Notes on a computed minibinder for archaeal Gar1

The target was Gar1, a protein of the H/ACA RNA-protein complex, from a Methanomicrobia archaeon; the stretch used may be one domain of it. Gar1 belongs to the machinery that converts selected uridines in RNA to pseudouridine.

Target sequence: MATKGKRLGTVLHVLNDQVIVRSGKLNIKRVLNATVVTAEKQQIGTVYDVFGPVGHPYVSIKVFASVKREELPQMTVFLR

The binder was a 93-residue minibinder, mostly helical, with one short strand near its start.

Starting binder sequence: QRLRDAGLVFTREGTPESLAKRMAVYGAYIAGLAAKEGDEEVIEEVERRLAAKSELAYEYFEVFFPSMDVEEDREAFPGLKTLEDFLDWFEEQ

In silico complex, binder last:
Amino acid sequence: MATKGKRLGTVLHVLNDQVIVRSGKLNIKRVLNATVVTAEKQQIGTVYDVFGPVGHPYVSIKVFASVKREELPQMTVFLR
Amino acid sequence: QRLRDAGLVFTREGTPESLAKRMAVYGAYIAGLAAKEGDEEVIEEVERRLAAKSELAYEYFEVFFPSMDVEEDREAFPGLKTLEDFLDWFEEQ
């Protein structure tokens, strides 16, 4: 039985070693540095920054070097 | 006049990247308001000012502007209503 995490959002764009997601409300202290995964549970990186409107923030995820960042746009990602 | 940060969060501070994100978020909100009024000259001015000051800020703006929902996000930007409001803050950065 696969563990299901909270949906973070869909990847909007790649900037350098980070990807940007527009998310809904978050518990900011709990999500910073949290591991981010795909629907298939592939770990892609960690939450680096949360910024913008508190009710609908942008989230920057630092992507692990082993992950092909160019494949991430439009994918839905989740907190592990 | 200083912009209030009520309703905004920025968890990384004190870096050029954090400043670029902040400039881009404020710029995207003003450009979003201008887009609702069909005021393309304001959008272009925001773009020019961001690009001139920080390529990274402009790159973030291109991501944020299409996703900015000024009606939903308005409460996060209480002191930011006009291009002049943005520029007054922006030119001090």

All structures and outcomes here were computed, not measured: each reported effect rests on how a structure prediction model scored the interface.

In the starting model, the binder's first strand ran along the target's 50-54 stretch. Binder G7 and V9 made backbone hydrogen bonds with target V54 and G52, and T11 made one with V50. Binder L8, V9 and F10 covered target G52, P53, V54, F51, V50 and I28. On helix 1, binder K21 formed a salt bridge with target D49, and V25 lay against F51 and G52. On helix 3, binder Y60, V63 and F64 covered a greasy patch that included target L12, L15, I20, F51 and Y58, while S67 hydrogen-bonded to Y58. On helix 4, binder D73 formed a salt bridge with target R22. This was the first baseline.

The first design carried E47A, on helix 2, and is predicted to strengthen binding. It became the baseline. Neither the old glutamate nor the new alanine reached the target, so the contacts do not explain the gain.

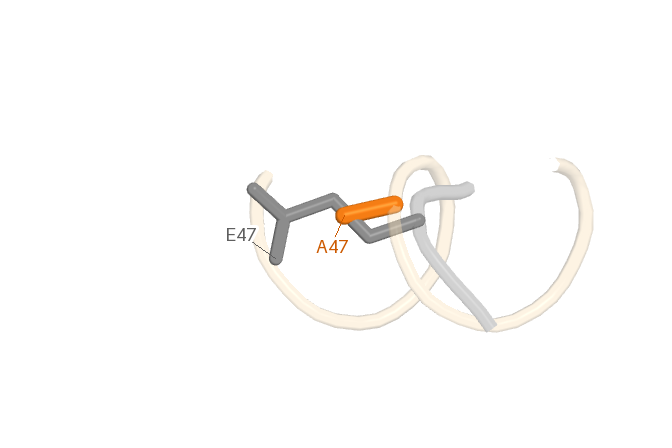
Close-up of E47A, with the old side chain in gray and the new one in orange; no target residue, which would be blue, is close enough to be drawn. Only one of the repeated predictions is pictured each time, with dashes for its possible hydrogen bonds; the text goes by what most predictions agree on, which may be fewer bonds.

L8Y, on strand 1, is predicted to leave binding about unchanged, and the baseline stayed. Both L8 and Y8 lay against target G52 and P53. The pose shifted, however: binder F10 lost its contact with F51, while binder R22 gained a salt bridge with target D49. Tyrosine can cover a greasy surface much as leucine does, which may be why this spot accepted either.

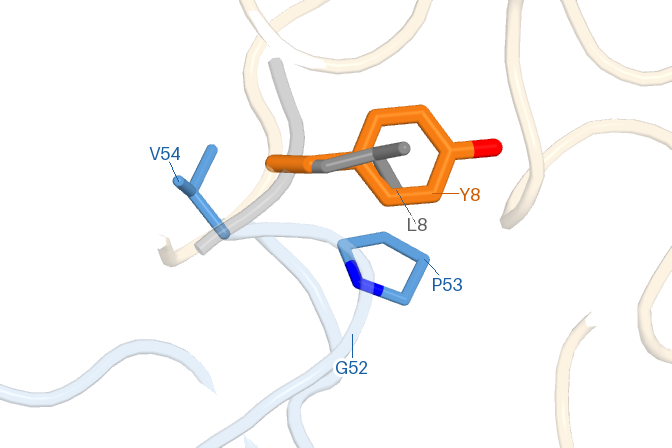
Close-up of L8Y, with target residues G52, P53 and V54.

E17V, on helix 1, is predicted to weaken binding, so it was not kept. E17 had hydrogen-bonded to target Q18; V17 held no lasting contact. Valine's side chain cannot hydrogen-bond, and that loss probably contributed. Binder L56 also came away from target L15.

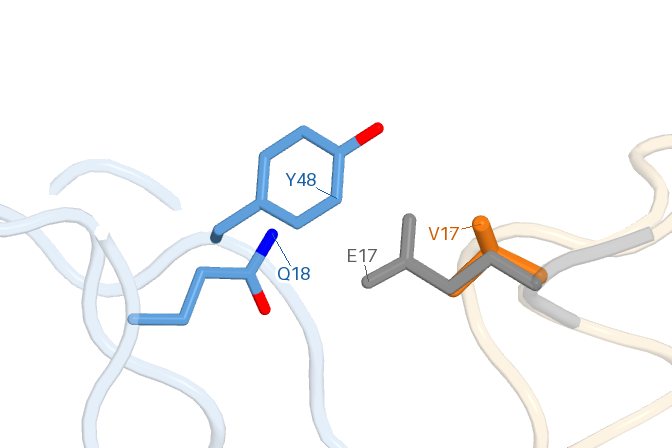
Close-up of E17V, with target residues Q18 and Y48.

S67M, on helix 3, is predicted to weaken binding greatly, and the baseline stayed. S67 had bonded to target Y58 through its side chain and to R22 through its backbone. M67 kept the backbone bond and touched L12 and Y58, but could no longer hydrogen-bond to Y58. Trading a small polar group for a long greasy one was probably a poor exchange here.

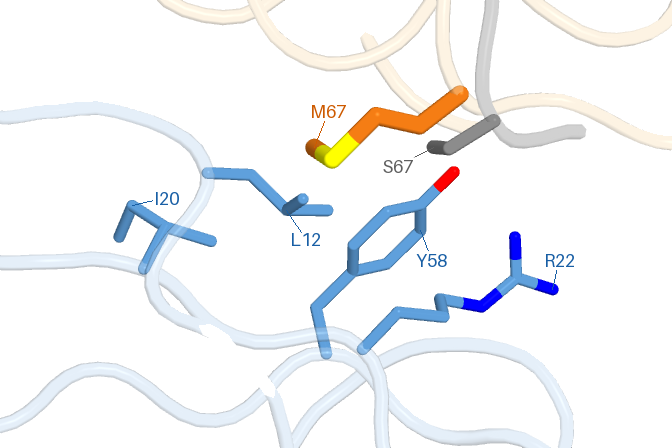
Close-up of S67M, with target residues L12, I20, R22 and Y58.

V25Y, on helix 1, is predicted to weaken binding greatly and was set aside. V25 had rested on target F51. Y25 met G52, P53 and Y58 instead, and binder F77 lost its contact with P53. The much larger ring probably did not fit where valine had sat, even though it touched more residues.

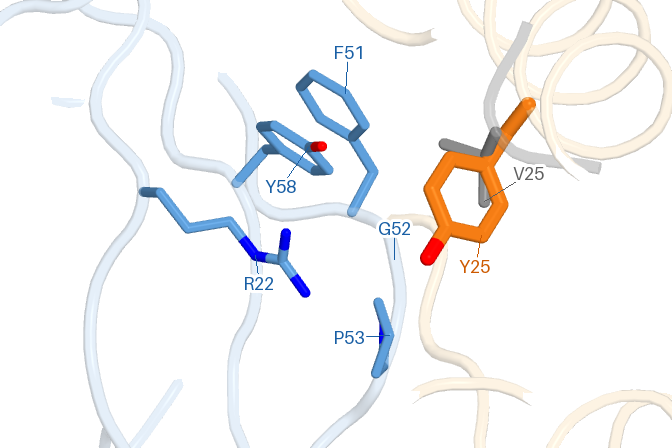
Close-up of V25Y, with target residues R22, F51, G52, P53 and Y58.

S67W is predicted to weaken binding, and the baseline was unchanged. As before, S67's side-chain hydrogen bond to target Y58 was the contact at stake. W67 kept the backbone bond to R22 and leaned on L12, but lost the link to Y58. Its bulk in place of a small polar side chain is a likely reason.

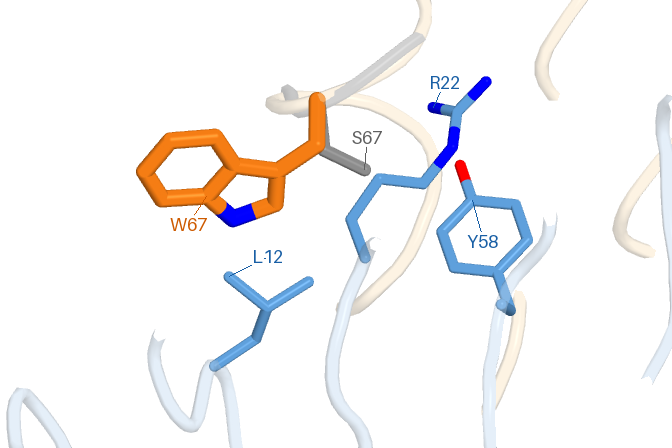
Close-up of S67W, with target residues L12, R22 and Y58.

The following design combined three replacements, R12A, S67G and A76E, and is predicted to weaken binding greatly; it was not carried forward. R12, in the loop after strand 1, had hydrogen-bonded through its side chain to the backbone of target Y48; A12 could not, and kept only contacts with D49. G67 lost the bond to Y58. On helix 4, E76 still touched P53 and added a hydrogen bond to the backbone of G55. Two side-chain bonds were lost and one gained, but the design cannot say which replacement did the harm.

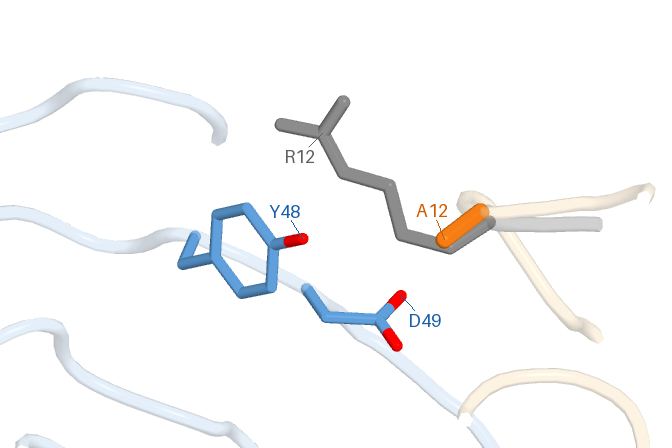
Close-up of R12A, with target residues Y48 and D49.

F10L, on strand 1, is predicted to weaken binding greatly, so the baseline stayed. F10 had lain flat-out against target F51, whereas L10 made only fleeting contact with V50 and F51. Binder V25 lost its hold on F51 too. Leucine has no aromatic ring to set against F51, which probably mattered.

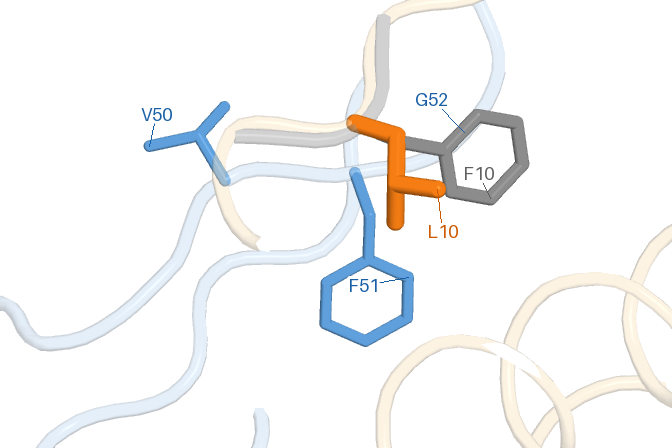
Close-up of F10L, with target residues V50, F51 and G52.

F64I, on helix 3, is predicted to strengthen binding and became the new baseline. Both F64 and I64 touched target F51 and Y58, and both kept a backbone hydrogen bond to Y58. Elsewhere, contacts to D49 and L15 were lost, so the contact list does not account for the gain. A smaller greasy side chain may simply have fitted better.

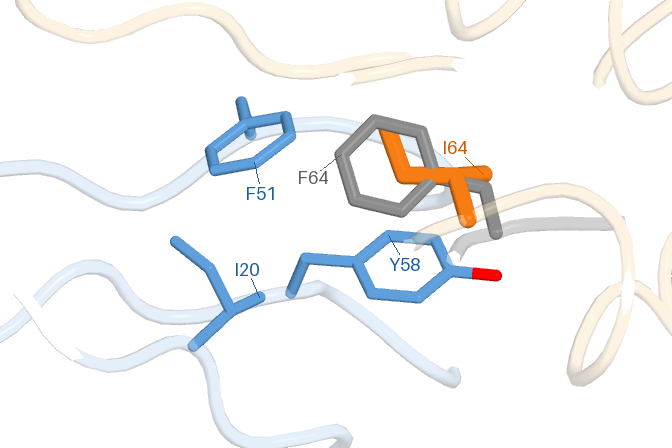
Close-up of F64I, with target residues I20, F51 and Y58.

F10Y is predicted to leave binding about unchanged, and the baseline stayed. Y10 rested on target F51 just as F10 had. The ring was retained, and the added hydroxyl made no new contact, which fits the flat result.

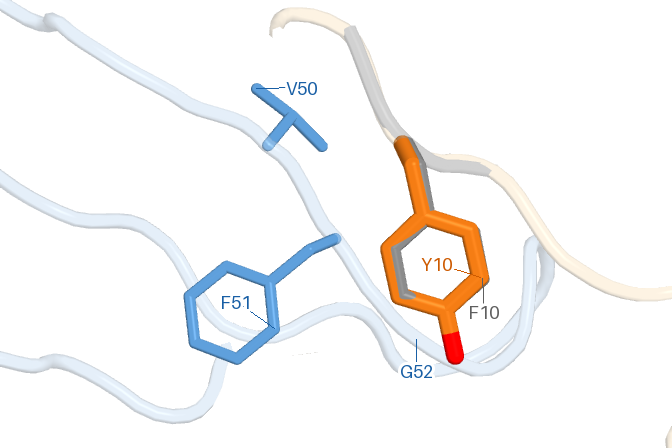
Close-up of F10Y, with target residues V50, F51 and G52.

S67D is predicted to leave binding about unchanged, so S67 remained in the baseline. D67 kept both of serine's hydrogen bonds, to target R22 and Y58, and its negative charge added a salt bridge with R22. Against that, binder I64 lost its backbone bond to Y58, which may have offset the gain.

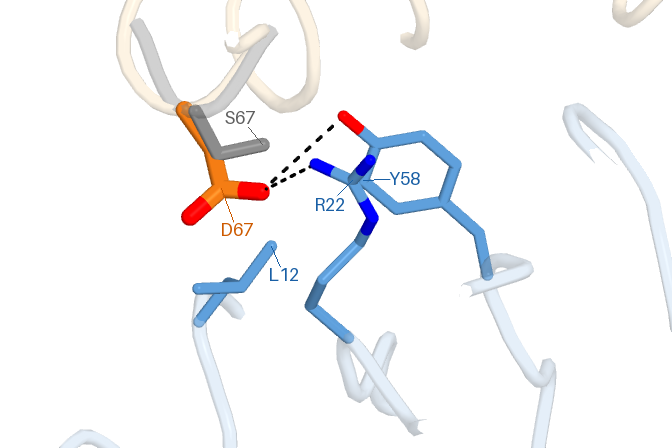
Close-up of S67D, with target residues L12, R22 and Y58.

R12K is also predicted to make little difference to binding, and R12 stayed. K12 lost arginine's side-chain bond to the backbone of target Y48, but still lay along Y48 and D49 and gained a backbone bond to D49. Both side chains are long and positively charged, which suits a neighbor like D49.

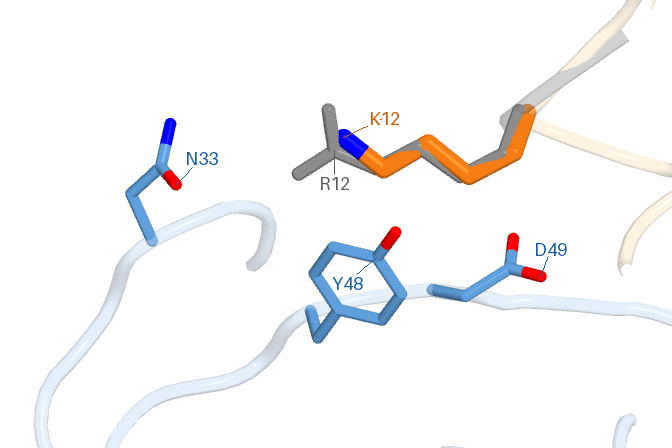
Close-up of R12K, with target residues N33, Y48 and D49.

I64S is predicted to weaken binding, and the baseline stayed. I64 had covered target F51 and Y58; S64 touched only Y58, while keeping the backbone bond there. Serine is small and polar, and probably left F51 poorly covered.

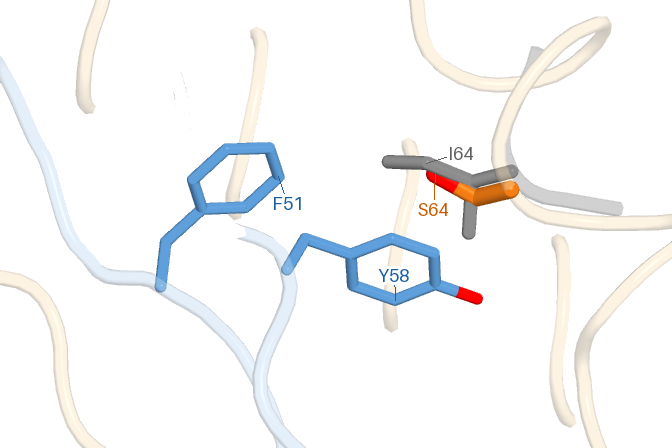
Close-up of I64S, with target residues F51 and Y58.

A second combined design held T11V, L19K and D73E. It is predicted to strengthen binding, and it became the baseline. T11, just after strand 1, had hydrogen-bonded through its side chain to target D49 and the backbone of V50. V11 gave those up but kept its backbone pairing with V50 and its contact with L32, a greasy neighbor that suits valine. Position 19 on helix 1 had no lasting target contact before or after. E73 kept D73's salt bridge with R22 and its contact with P53. The gain belongs to the three together, since none was tried alone.

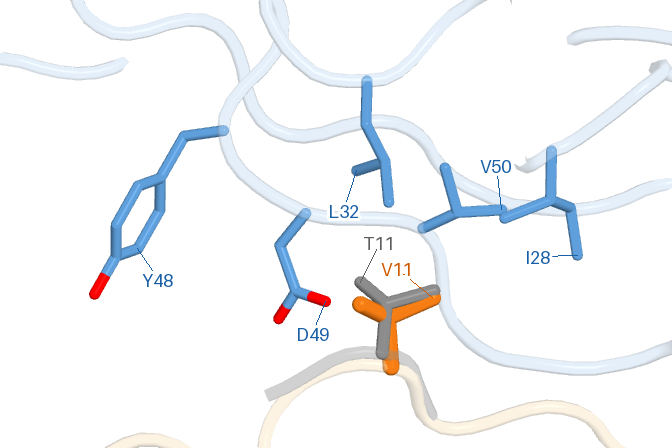
Close-up of T11V, with target residues I28, L32, Y48, D49 and V50.

L3V, in the loop near the binder's start, is predicted to leave binding about unchanged, and the baseline stayed. Neither side chain held a lasting contact with the target, which fits the lack of effect.

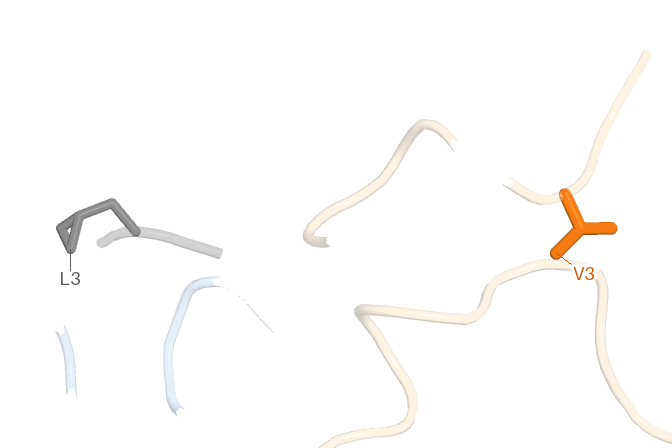
Close-up of L3V, with the old binder laid onto the new pose; no target residue is close enough to be drawn.

V9I, on strand 1, is predicted to leave binding about unchanged, so V9 was retained. I9 kept the backbone bonds with target G52 and the contacts with F51 and V54, but lost those with I28 and V50. The two side chains are similarly greasy, which may be why so little changed.

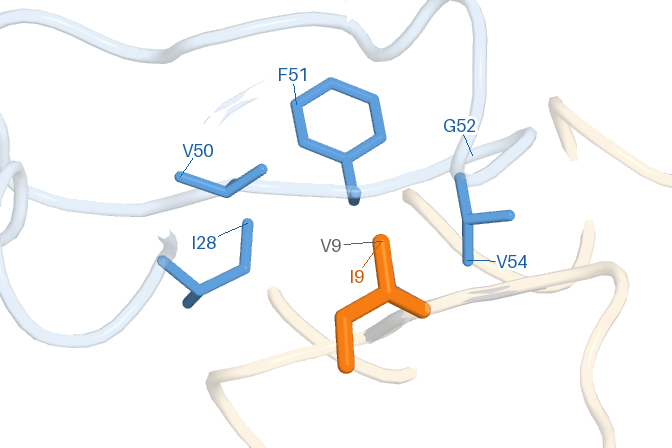
Close-up of V9I, with target residues I28, V50, F51, G52 and V54.

The baseline at the close was therefore the design with E47A, F64I, T11V, L19K and D73E, predicted to bind far more strongly than the start.

Final binder sequence: QRLRDAGLVFVREGTPESKAKRMAVYGAYIAGLAAKEGDEEVIEEVARRLAAKSELAYEYFEVIFPSMDVEEEREAFPGLKTLEDFLDWFEEQ

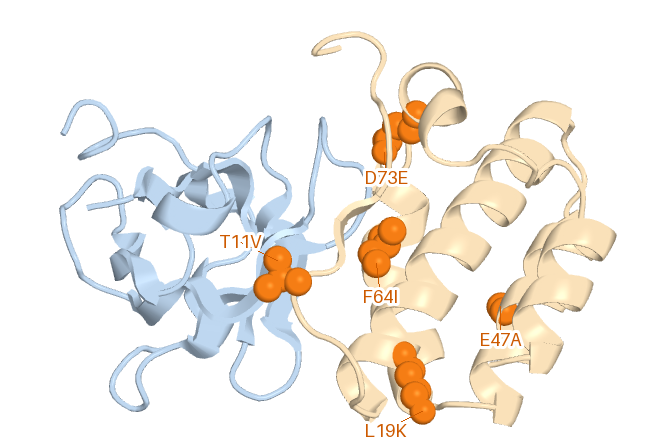
The whole final complex, with the target in pale blue, the binder in pale orange and the side chains that differ from the start as orange spheres.

For this target, the predictions favor a binder strand paired with the 50-54 stretch and greasy side chains around F51. At binder position 10 an aromatic ring is favored: phenylalanine and tyrosine scored alike, leucine far worse. Position 9 accepts valine or isoleucine, and position 8 leucine or tyrosine. Position 25 favors valine over bulky tyrosine. Position 64 wants a greasy side chain, with isoleucine ahead of phenylalanine and serine behind isoleucine.

The polar contacts call for matching partners. Position 67 favors serine or aspartate, which can bond to Y58; methionine and tryptophan are best avoided. Position 17 favors glutamate, facing Q18, over valine. Position 12 accepts arginine or lysine near D49; alanine there was tried only within a poor combination, so its own cost is unknown. An acid at position 73 can pair with R22, and aspartate and glutamate both did so, though their relative merit was not isolated. Valine at position 11 is likewise supported only as part of a favorable set. K21, Y60 and V63 also touch the target, at D49 and the greasy patch, but were never varied, so their importance remains an inference from the model.